Client: Which surface of the target, a DUF2153 domain-containing protein from the TACK group, does this minibinder cover?

Target: MYQPDRAFLKSLTDWVESQKKALEGAKEAEKDLESADRLMLVLASRNACYHIARTIRGFDSWLQNPMVIGLMPKEMAEEVQKKLYSIMYELMEFDIKHTSEFVELMSKLMEEGKLPKILFERPEKKEEARRLPYMF

Starting binder: DKEDDLDKKDIKELAKIAKKLLKNGAEDKSIEELEKAYKKVFDEFKENLDKDPKKAKNLFLEFQEIVNLIYAKVFIEYLGKKLQ

Modelled complex:
């Protein structure tokens, strides 16, 4: 267990693969849904994409820390960056498809008078901190 | 089918955030124009991925901003109709 650079690279690789599988699974789950349910899944997928993008930004900022880079072999740093950019690529492709679908579904549901109420509700109360996070 | 439990304060807060995002040069662009814009950003990301990783990262962030603008613009247009 004394190979922290290899353990870190494996953890990052596993995380990247997990996110790619989640993106693929979200796309498959949308195929059979009614328009309103599909809209909600598209929005959940966008929220997941948003959090993935924030995590990527955090990893990249952390990797630019001289104390992290100085402890990492050059080849590993390059491989980590390559892994991060591959998921950026997949996320951008996923977002293009989902954004077009979001626009179409919102327009369709509005014309039908079926726009889901949940789009305008605050998150369900779980914790006081989560109920009041107006930070954007 | 009106939503009487909608929080008008939250809608106004979302509108403020969306207007702030739109003032970054997209306020009068159509959704179609924004979609074309982020596709061009993605093409530029692909061109710079190996040559200039720092630029590619900034293009990824710009892409995310454009997606957020599209979502914000759609919400403002449809929420505005529901409030009226």
């Amino acid at each position: 267990m004394y190979q922290p650079d290899r353990a870190f690279l494996k953890s990052l690789t596993d995380w990247v693969e997990s996110q790619k599988k989640a993106l693929e699974g979200a796309k498959e789950a949308e195929k059979d849904l009614e328009s309103a349910d599909r809209l909600m899944l598209v929005l959940a997928s966008r929220n997941a994409c948003y959090h993935i993008a924030r995590t990527i930004r955090g990893f990249d900022s952390w990797l630019q820390n001289p104390m992290v880079i100085g402890l990492m072999p050059k080849e590993m740093a390059e491989e980590v960056q390559k892994k991060l950019y591959s998921i950026m690529y997949e996320l951008m492709e996923f977002d293009i498809k989902h954004t077009s679908e979001f626009v179409e579904l919102m327009s369709k549901l509005m014309e039908e008078g079926k726009l889901p109420k949940i789009l305008f509700e605050r998150p369900e109360k779980k914790e006081e901190a989560r109920r009041l996070p107006y930070m954007f | 089918d009106k939503e009487d439990d909608l929080d008008k304060k939250d809608i106004k807060e979302l509108a403020k955030i969306a207007k702030k995002l739109l003032k970054n040069g997209a306020e009068d662009k159509s959704i179609e124009e924004l979609e074309k814009a982020y596709k061009k950003v993605f093409d530029e990301f692909k061109e710079n991925l190996d040559k200039d990783p720092k630029k590619a990262k900034n293009l990824f962030l710009e892409f995310q901003e454009i997606v957020n603008l599209i979502y914000a613009k759609v919400f403002i247009e449809y929420l505005g109709k529901k409030l009226q």

Consultant: A largely helical face, with hydrophobic residues such as Met88, Met92, Ile96 and Phe102 bordered by charged ones such as Arg46 and Asp60. The binder lies against it mainly through helices 2 and 3. Every structure here is computed rather than measured, as is every verdict on binding. Swapped residues are always the binder's, and the partners they touch are the target's.

Client: Take Leu14 to His, Leu49 to Glu, Ala56 to Gly and Phe63 to Leu. Leu49 touches target Tyr85, Phe63 touches Met92, Asp95 and Ile96, and the others have no steady partner. Stronger or weaker?

Consultant: Much weaker, by prediction, with no reliable placement on the target. Charge beside Tyr85 or a helix-loosening glycine could be responsible, but no swap is isolated.

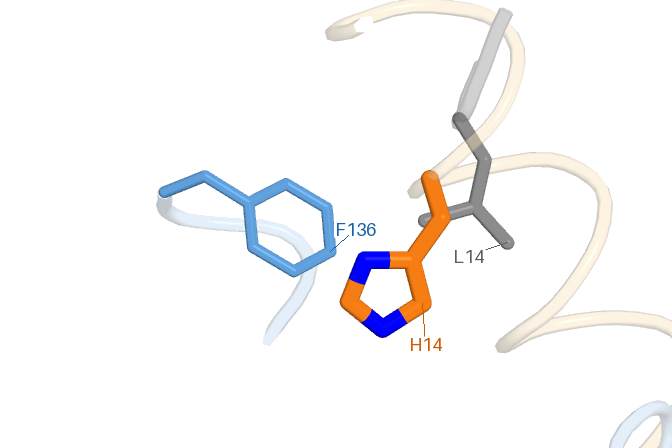
Leu14 to His near target Phe136, overlaid on the parent's pose, with the old side chain gray, the new one orange and target residues blue. Here and below, any dashes link polar atoms that lie close in one sampled model; the discussion ignores those that don't recur across predictions.

Client: What happens to binding with Leu6 to Glu, Phe42 to Ile and Phe60 to Tyr? Leu6 has no partner. Phe42 meets target Tyr89, Met92, Glu93 and Ile96; Phe60 meets Ala53, Ile56, Met88, Leu91 and Met92.

Consultant: It likely stays put, so the parent sequence, our best so far, stands. Ile42 keeps the same partners, Tyr60 loses Ile56 and Leu91, and Glu6 grazes Arg122. Both replacements for phenylalanine seem to supply enough nonpolar surface.

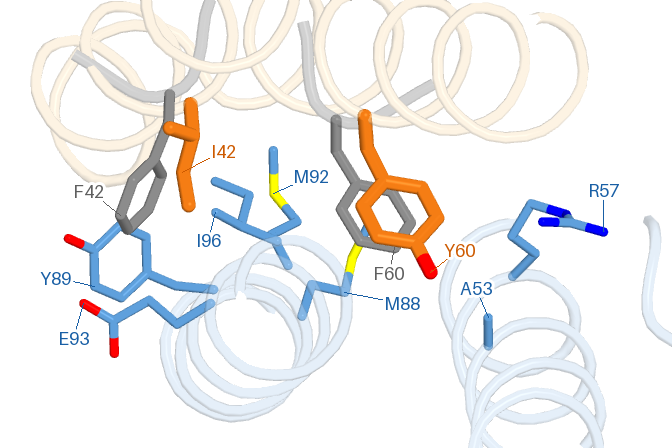
Phe60 to Tyr and Phe42 to Ile, with target Ala53, Met88, Tyr89, Met92 and Ile96.

Client: Describe the affinity change from Tyr38 to Gln, Ile66 to Val and Tyr78 to Gln. Tyr38 hydrogen-bonds to target Ile96's backbone and touches Thr99, Tyr78 rests on Met106 and Met110, and Ile66 has no partner.

Consultant: Predicted affinity falls. Gln38 hydrogen-bonds to Thr99, and Gln78 trades Met106 for Ser107. The binder shifts, and its Ile31 leaves target Val103. Removing both rings while trimming position 66 may unsettle the fit.

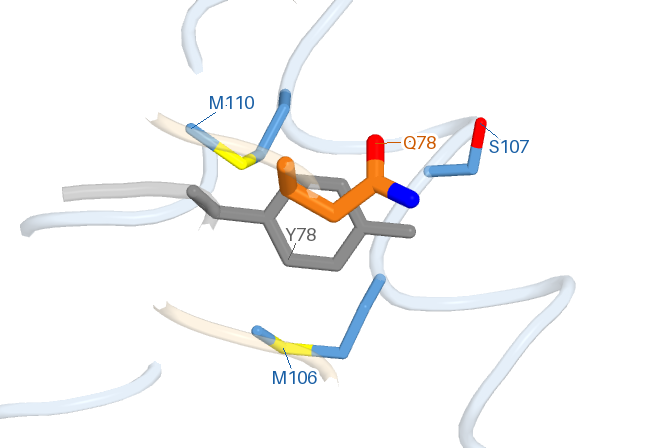
Tyr78 to Gln, with target Met106, Ser107 and Met110.

Client: Would Glu3 to Ala, Asp7 to Ser, Phe42 to Tyr and Val74 to Gly loosen the hold? Glu3 pairs with target Lys117, Asp7 grazes Tyr134, Phe42 sits around Met92, and Val74 touches Phe102 and Met106.

Consultant: Yes, the modelled hold loosens sharply, leaving no dependable pose. Glycine removes a hydrophobic side chain and favors helices poorly, while the added hydroxyl at 42 may fit badly.

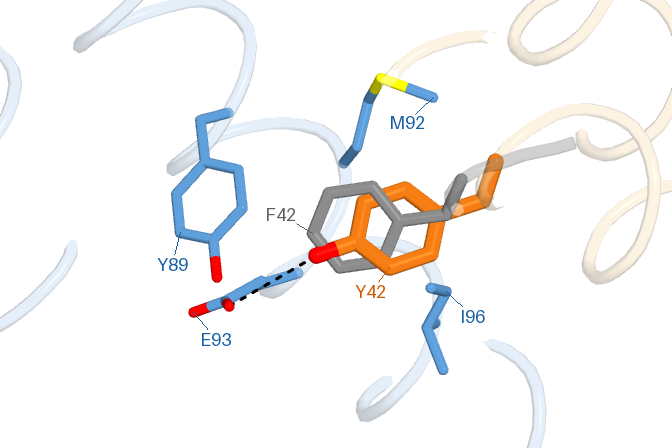
Phe42 to Tyr, with target Tyr89, Met92, Glu93 and Ile96.

Client: Where do Phe45 to Ile, Lys57 to Tyr and Ile70 to Gln land against the parent sequence? Phe45 covers target Met88, Tyr89 and Met92, Lys57 forms a salt bridge with Asp60, and Ile70 touches Thr99.

Consultant: Far below it in predicted binding, without a trustworthy pose. Tyrosine cannot keep the salt bridge, and the other swaps reduce nonpolar surface; any could matter.

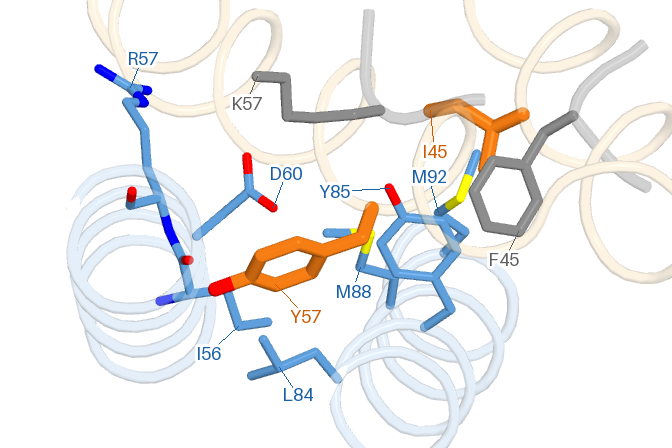
Lys57 to Tyr and Phe45 to Ile, overlaid on the parent's pose, with target Asp60, Tyr85, Met88 and Met92.

Client: Would Phe63 to Trp, Tyr71 to Gln and Lys82 to Trp help or hurt? Phe63 lies against target Met92, Asp95 and Ile96, Tyr71 against Arg46, Thr99 and Phe102, and Lys82 has no partner.

Consultant: They are predicted to hurt badly, and the complex becomes uncertain. Tryptophan may crowd position 63, or position 71 may need its ring.

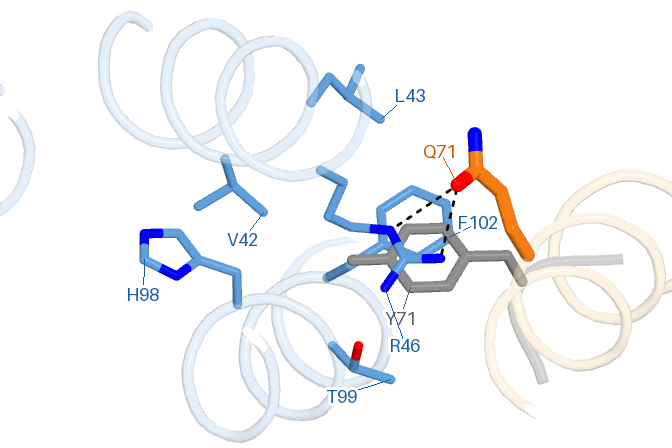
Tyr71 to Gln, with target Arg46, Thr99 and Phe102.

Client: Stronger or weaker with Pro53 to Ile, Gln64 to Tyr and Tyr78 to Ile? Pro53 touches target Tyr85 and hydrogen-bonds to it through the backbone, Gln64 touches Ala53, and Tyr78 meets Met106 and Met110.

Consultant: Neither; the predictions are about equal. Tyr64 hydrogen-bonds to Asp95 and Leu91's backbone, and Ile78 additionally reaches Leu115 and Phe120. Losing the hydrogen bonds from binder positions 53 and 68 may offset those gains.

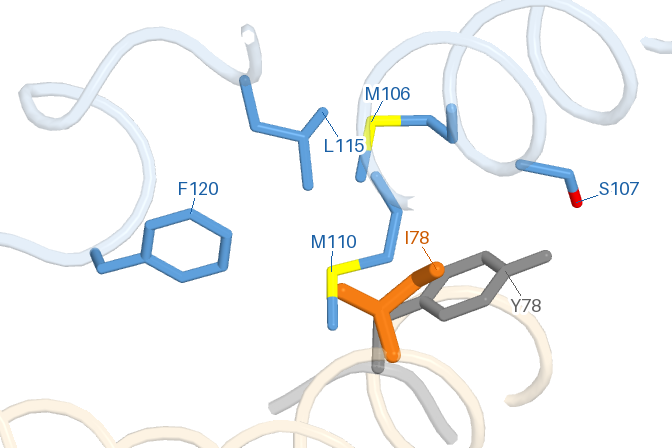
Tyr78 to Ile, with target Met106, Met110, Leu115 and Phe120.

Client: What happens with Glu3 to Asp, Asp10 to Val, Leu14 to Phe and Phe75 to Glu? Glu3 and Asp10 pair with target Lys117 and Arg122, Leu14 has no partner, and Phe75 touches Phe102.

Consultant: Binding likely holds level. Both salt bridges disappear, Phe14 finds Phe120, and Glu75 touches Leu119. Those charge pairs look dispensable, perhaps because water competes for them.

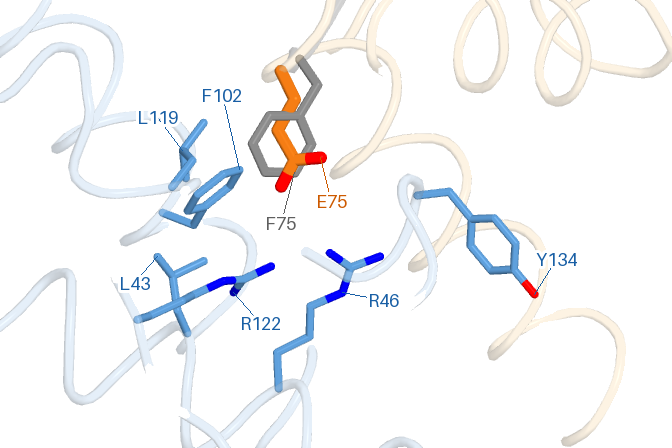
Phe75 to Glu, with target Arg46, Phe102 and Leu119.

Client: How does affinity respond to Leu6 to Tyr, Ile17 to Leu and Tyr71 to Trp? Only Tyr71 has steady partners: target Arg46, Thr99 and Phe102.

Consultant: Predicted affinity holds steady. Trp71 extends to Val42, Leu43 and Tyr134 and hydrogen-bonds to Thr99, while the other replacements only brush the target. There seems to be room for a larger ring, with no evident reward.

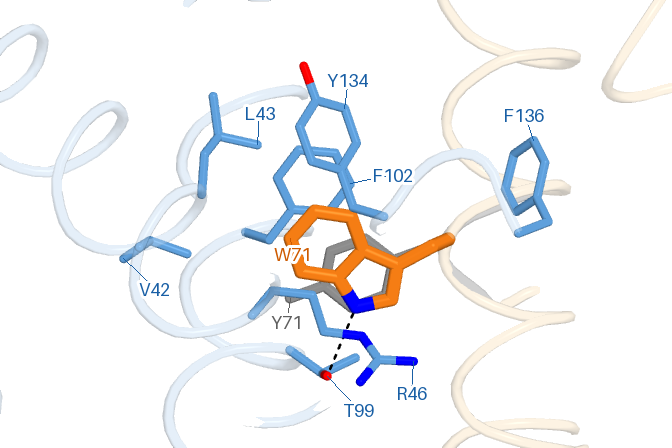
Tyr71 to Trp, with target Val42, Leu43, Arg46, Thr99, Phe102 and Tyr134.

Client: Would Phe42 to Val, Phe45 to Leu, Val74 to Arg and Lys82 to Leu loosen the hold? The phenylalanines share target Tyr89 and Met92, Val74 touches Phe102 and Met106, and Lys82 has no partner.

Consultant: Yes, greatly, by prediction; no convincing pose emerges. Shrinking both phenylalanines could leave a gap, and arginine brings charge to a greasy patch.

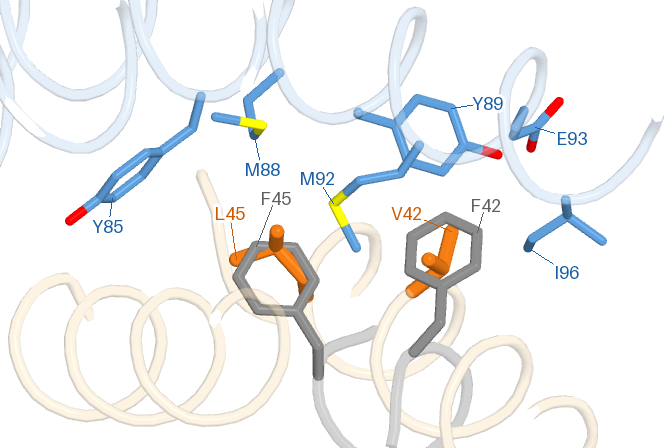
Phe42 to Val and Phe45 to Leu, with target Met88, Tyr89, Met92 and Ile96.

Client: Where do Glu3 to Asp, Ile17 to Glu, Pro53 to Lys and Asn68 to Asp land? Glu3 pairs with target Lys117, Ile17 has no partner, Pro53 holds Tyr85, and Asn68 hydrogen-bonds to Arg46.

Consultant: On par with the parent sequence in predicted binding. Asp68 forms a salt bridge with Arg46, while Asp3 loses Lys117. Lys53 keeps the Tyr85 hydrogen bond, presumably because it comes from the backbone.

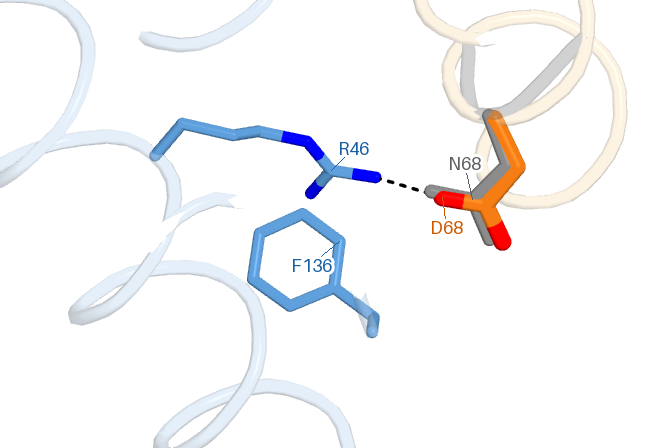
Asn68 to Asp, with target Arg46 and Phe136.

Client: Do Ile31 to Glu, Tyr38 to His and Ala56 to Ser help or hurt? Ile31 touches target Val103, Tyr38 meets Ile96 and Thr99, and Ala56 has no partner.

Consultant: They hurt severely in the prediction, which finds no credible arrangement. Charge against Val103 is one plausible cause, though the other swaps may contribute.

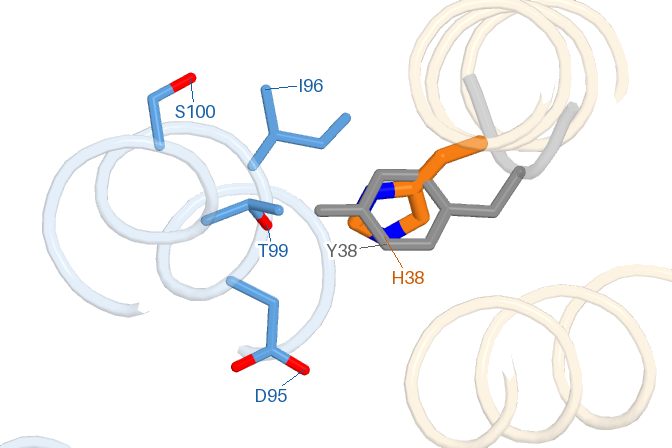
Tyr38 to His, with target Asp95, Ile96, Thr99 and Ser100.

Client: Stronger or weaker with Leu14 to Arg, Lys57 to Arg, Phe63 to His and Tyr78 to Gln? Leu14 has no partner, Lys57 pairs with target Asp60, Phe63 meets Met92, Asp95 and Ile96, and Tyr78 meets Met106 and Met110.

Consultant: Stronger, as predicted, and this variant becomes the parent sequence. Arg14 reaches Pro123 and Phe136, while Arg57 keeps the salt bridge and hydrogen-bonds to Tyr85. His63 retains only Met92; Gln78 keeps both methionines. Arginine's reach may help, but the credit belongs to the set.

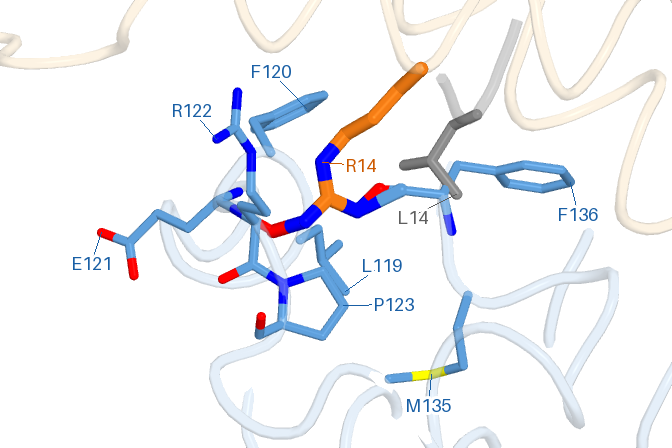
Leu14 to Arg, with the old binder overlaid on the new pose, near target Phe120, Pro123 and Phe136.

Client: What happens with Asp4 to Lys, Arg14 to Met, Tyr38 to Gln and Phe75 to Ile? Asp4 grazes target Lys117, and Arg14 touches Pro123 and Phe136. Tyr38 meets Ile96, Thr99 and Ser100; Phe75 now meets Phe102, Met106 and Phe136.

Consultant: Binding likely stays where it is. Met14 moves to Phe120, Ile75 to Tyr134, and Gln38 hydrogen-bonds to Thr99. These positions appear able to trade partners.

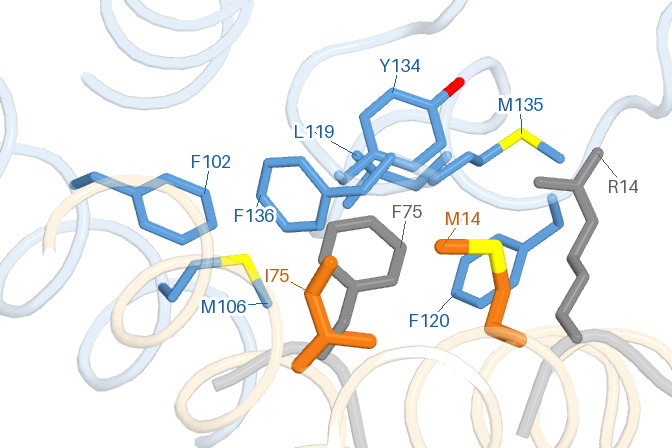
Arg14 to Met and Phe75 to Ile, with target Phe102, Phe120, Tyr134 and Phe136.

Client: Describe the effect of Asp4 to Ala, Leu49 to Ile and Pro53 to Asn. Asp4 brushes target Lys117, and the others touch Tyr85.

Consultant: Predicted affinity is about unchanged. Ile49 and Asn53 both keep Tyr85, and Asn53 adds a hydrogen bond to Gln81. Preserving the cover over Tyr85 may be enough.

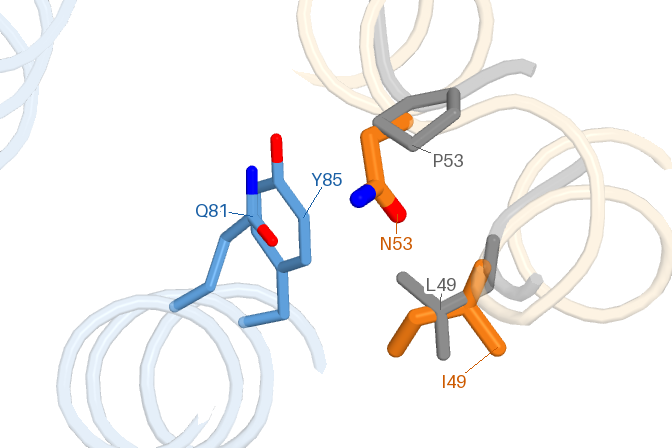
Pro53 to Asn and Leu49 to Ile, with target Gln81 and Tyr85.

Client: Would Arg14 to Lys, Leu21 to Tyr, Phe42 to Tyr and Phe60 to Leu loosen the hold? Arg14 and Leu21 touch target Phe136 and nearby prolines, while both phenylalanines flank Met92.

Consultant: Yes, the computed hold is far looser, with no settled pose. Tyr42 again accompanies a large drop, making it suspect, though Leu60 may also underfill its site.

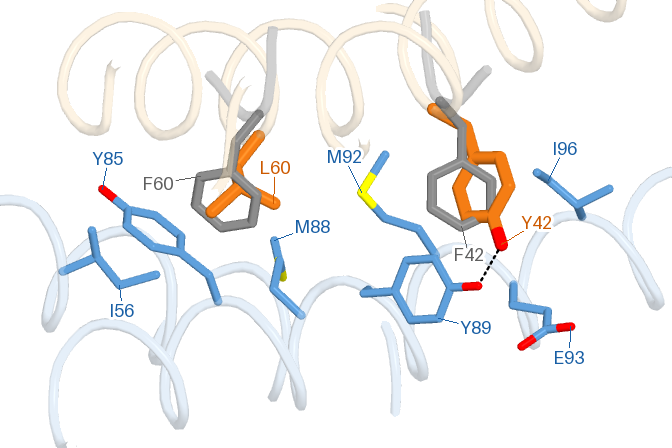
Phe60 to Leu and Phe42 to Tyr, with target Ile56, Met88, Tyr89, Met92 and Ile96.

Client: Where do Leu6 to Lys, Tyr38 to Gln and Lys82 to Leu land? Leu6 has no partner, Tyr38 meets target Ile96, Thr99 and Ser100, and Lys82 now touches Phe120.

Consultant: Above the parent sequence in predicted binding, so all are kept. Leu82 rests on Met110 and Pro116, Gln38 hydrogen-bonds to Thr99, and Lys6 has no partner. Leucine plausibly suits that nonpolar patch, but Leu82 and Gln38 also occur in poorer variants, so context seems to matter.

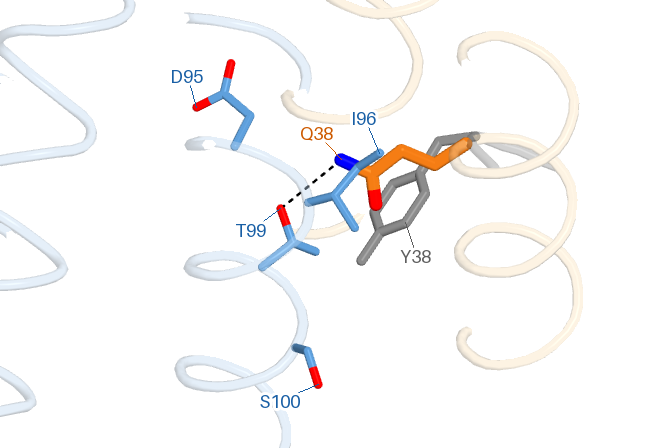
Tyr38 to Gln, with target Asp95, Ile96, Thr99 and Ser100.

Client: Which design is best overall?

Consultant: That one, predicted to bind far better than the start, with a confidently modelled interface. It carries Lys6, Arg14, Gln38, Arg57, His63, Gln78 and Leu82.

Final binder: DKEDDKDKKDIKERAKIAKKLLKNGAEDKSIEELEKAQKKVFDEFKENLDKDPKKARNLFLEHQEIVNLIYAKVFIEQLGKLLQ

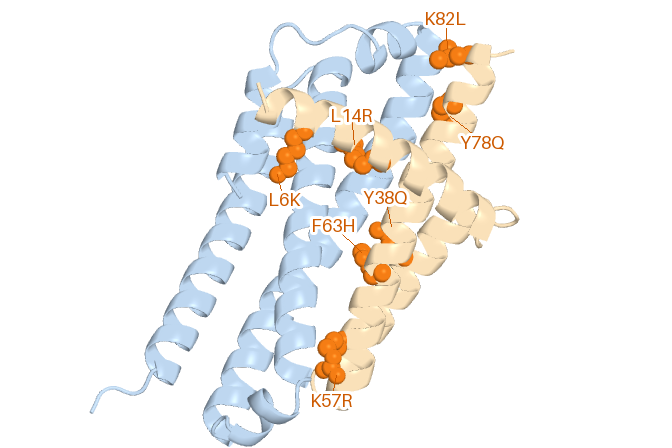
The final complex, with the target pale blue, the binder pale orange and side chains that differ from the start as orange spheres.

Client: What does this target want from a binder?

Consultant: The predictions favor substantial hydrophobic side chains at binder positions 42, 45 and 60, around target Met88, Tyr89 and Met92. Phenylalanine serves throughout, with Ile42 and Tyr60 tolerated. They also favor an aromatic at 71 and nonpolar residues at 31, 49, 70, 74 and 82.

Polar residues fit alongside: a positive charge at 57 for target Asp60, Asn or Asp at 68 for Arg46, and, in the best combination, Gln38, His63 and Gln78. Binder positions 14, 53 and 75 accept varied chemistry.

The predictions disfavor variants that shrink the central phenylalanines at 45 or 60, place tyrosine at 42, introduce helical glycines, or put charge at 31, 49 or 74. Each warning rests on combined swaps, so the individual causes remain uncertain.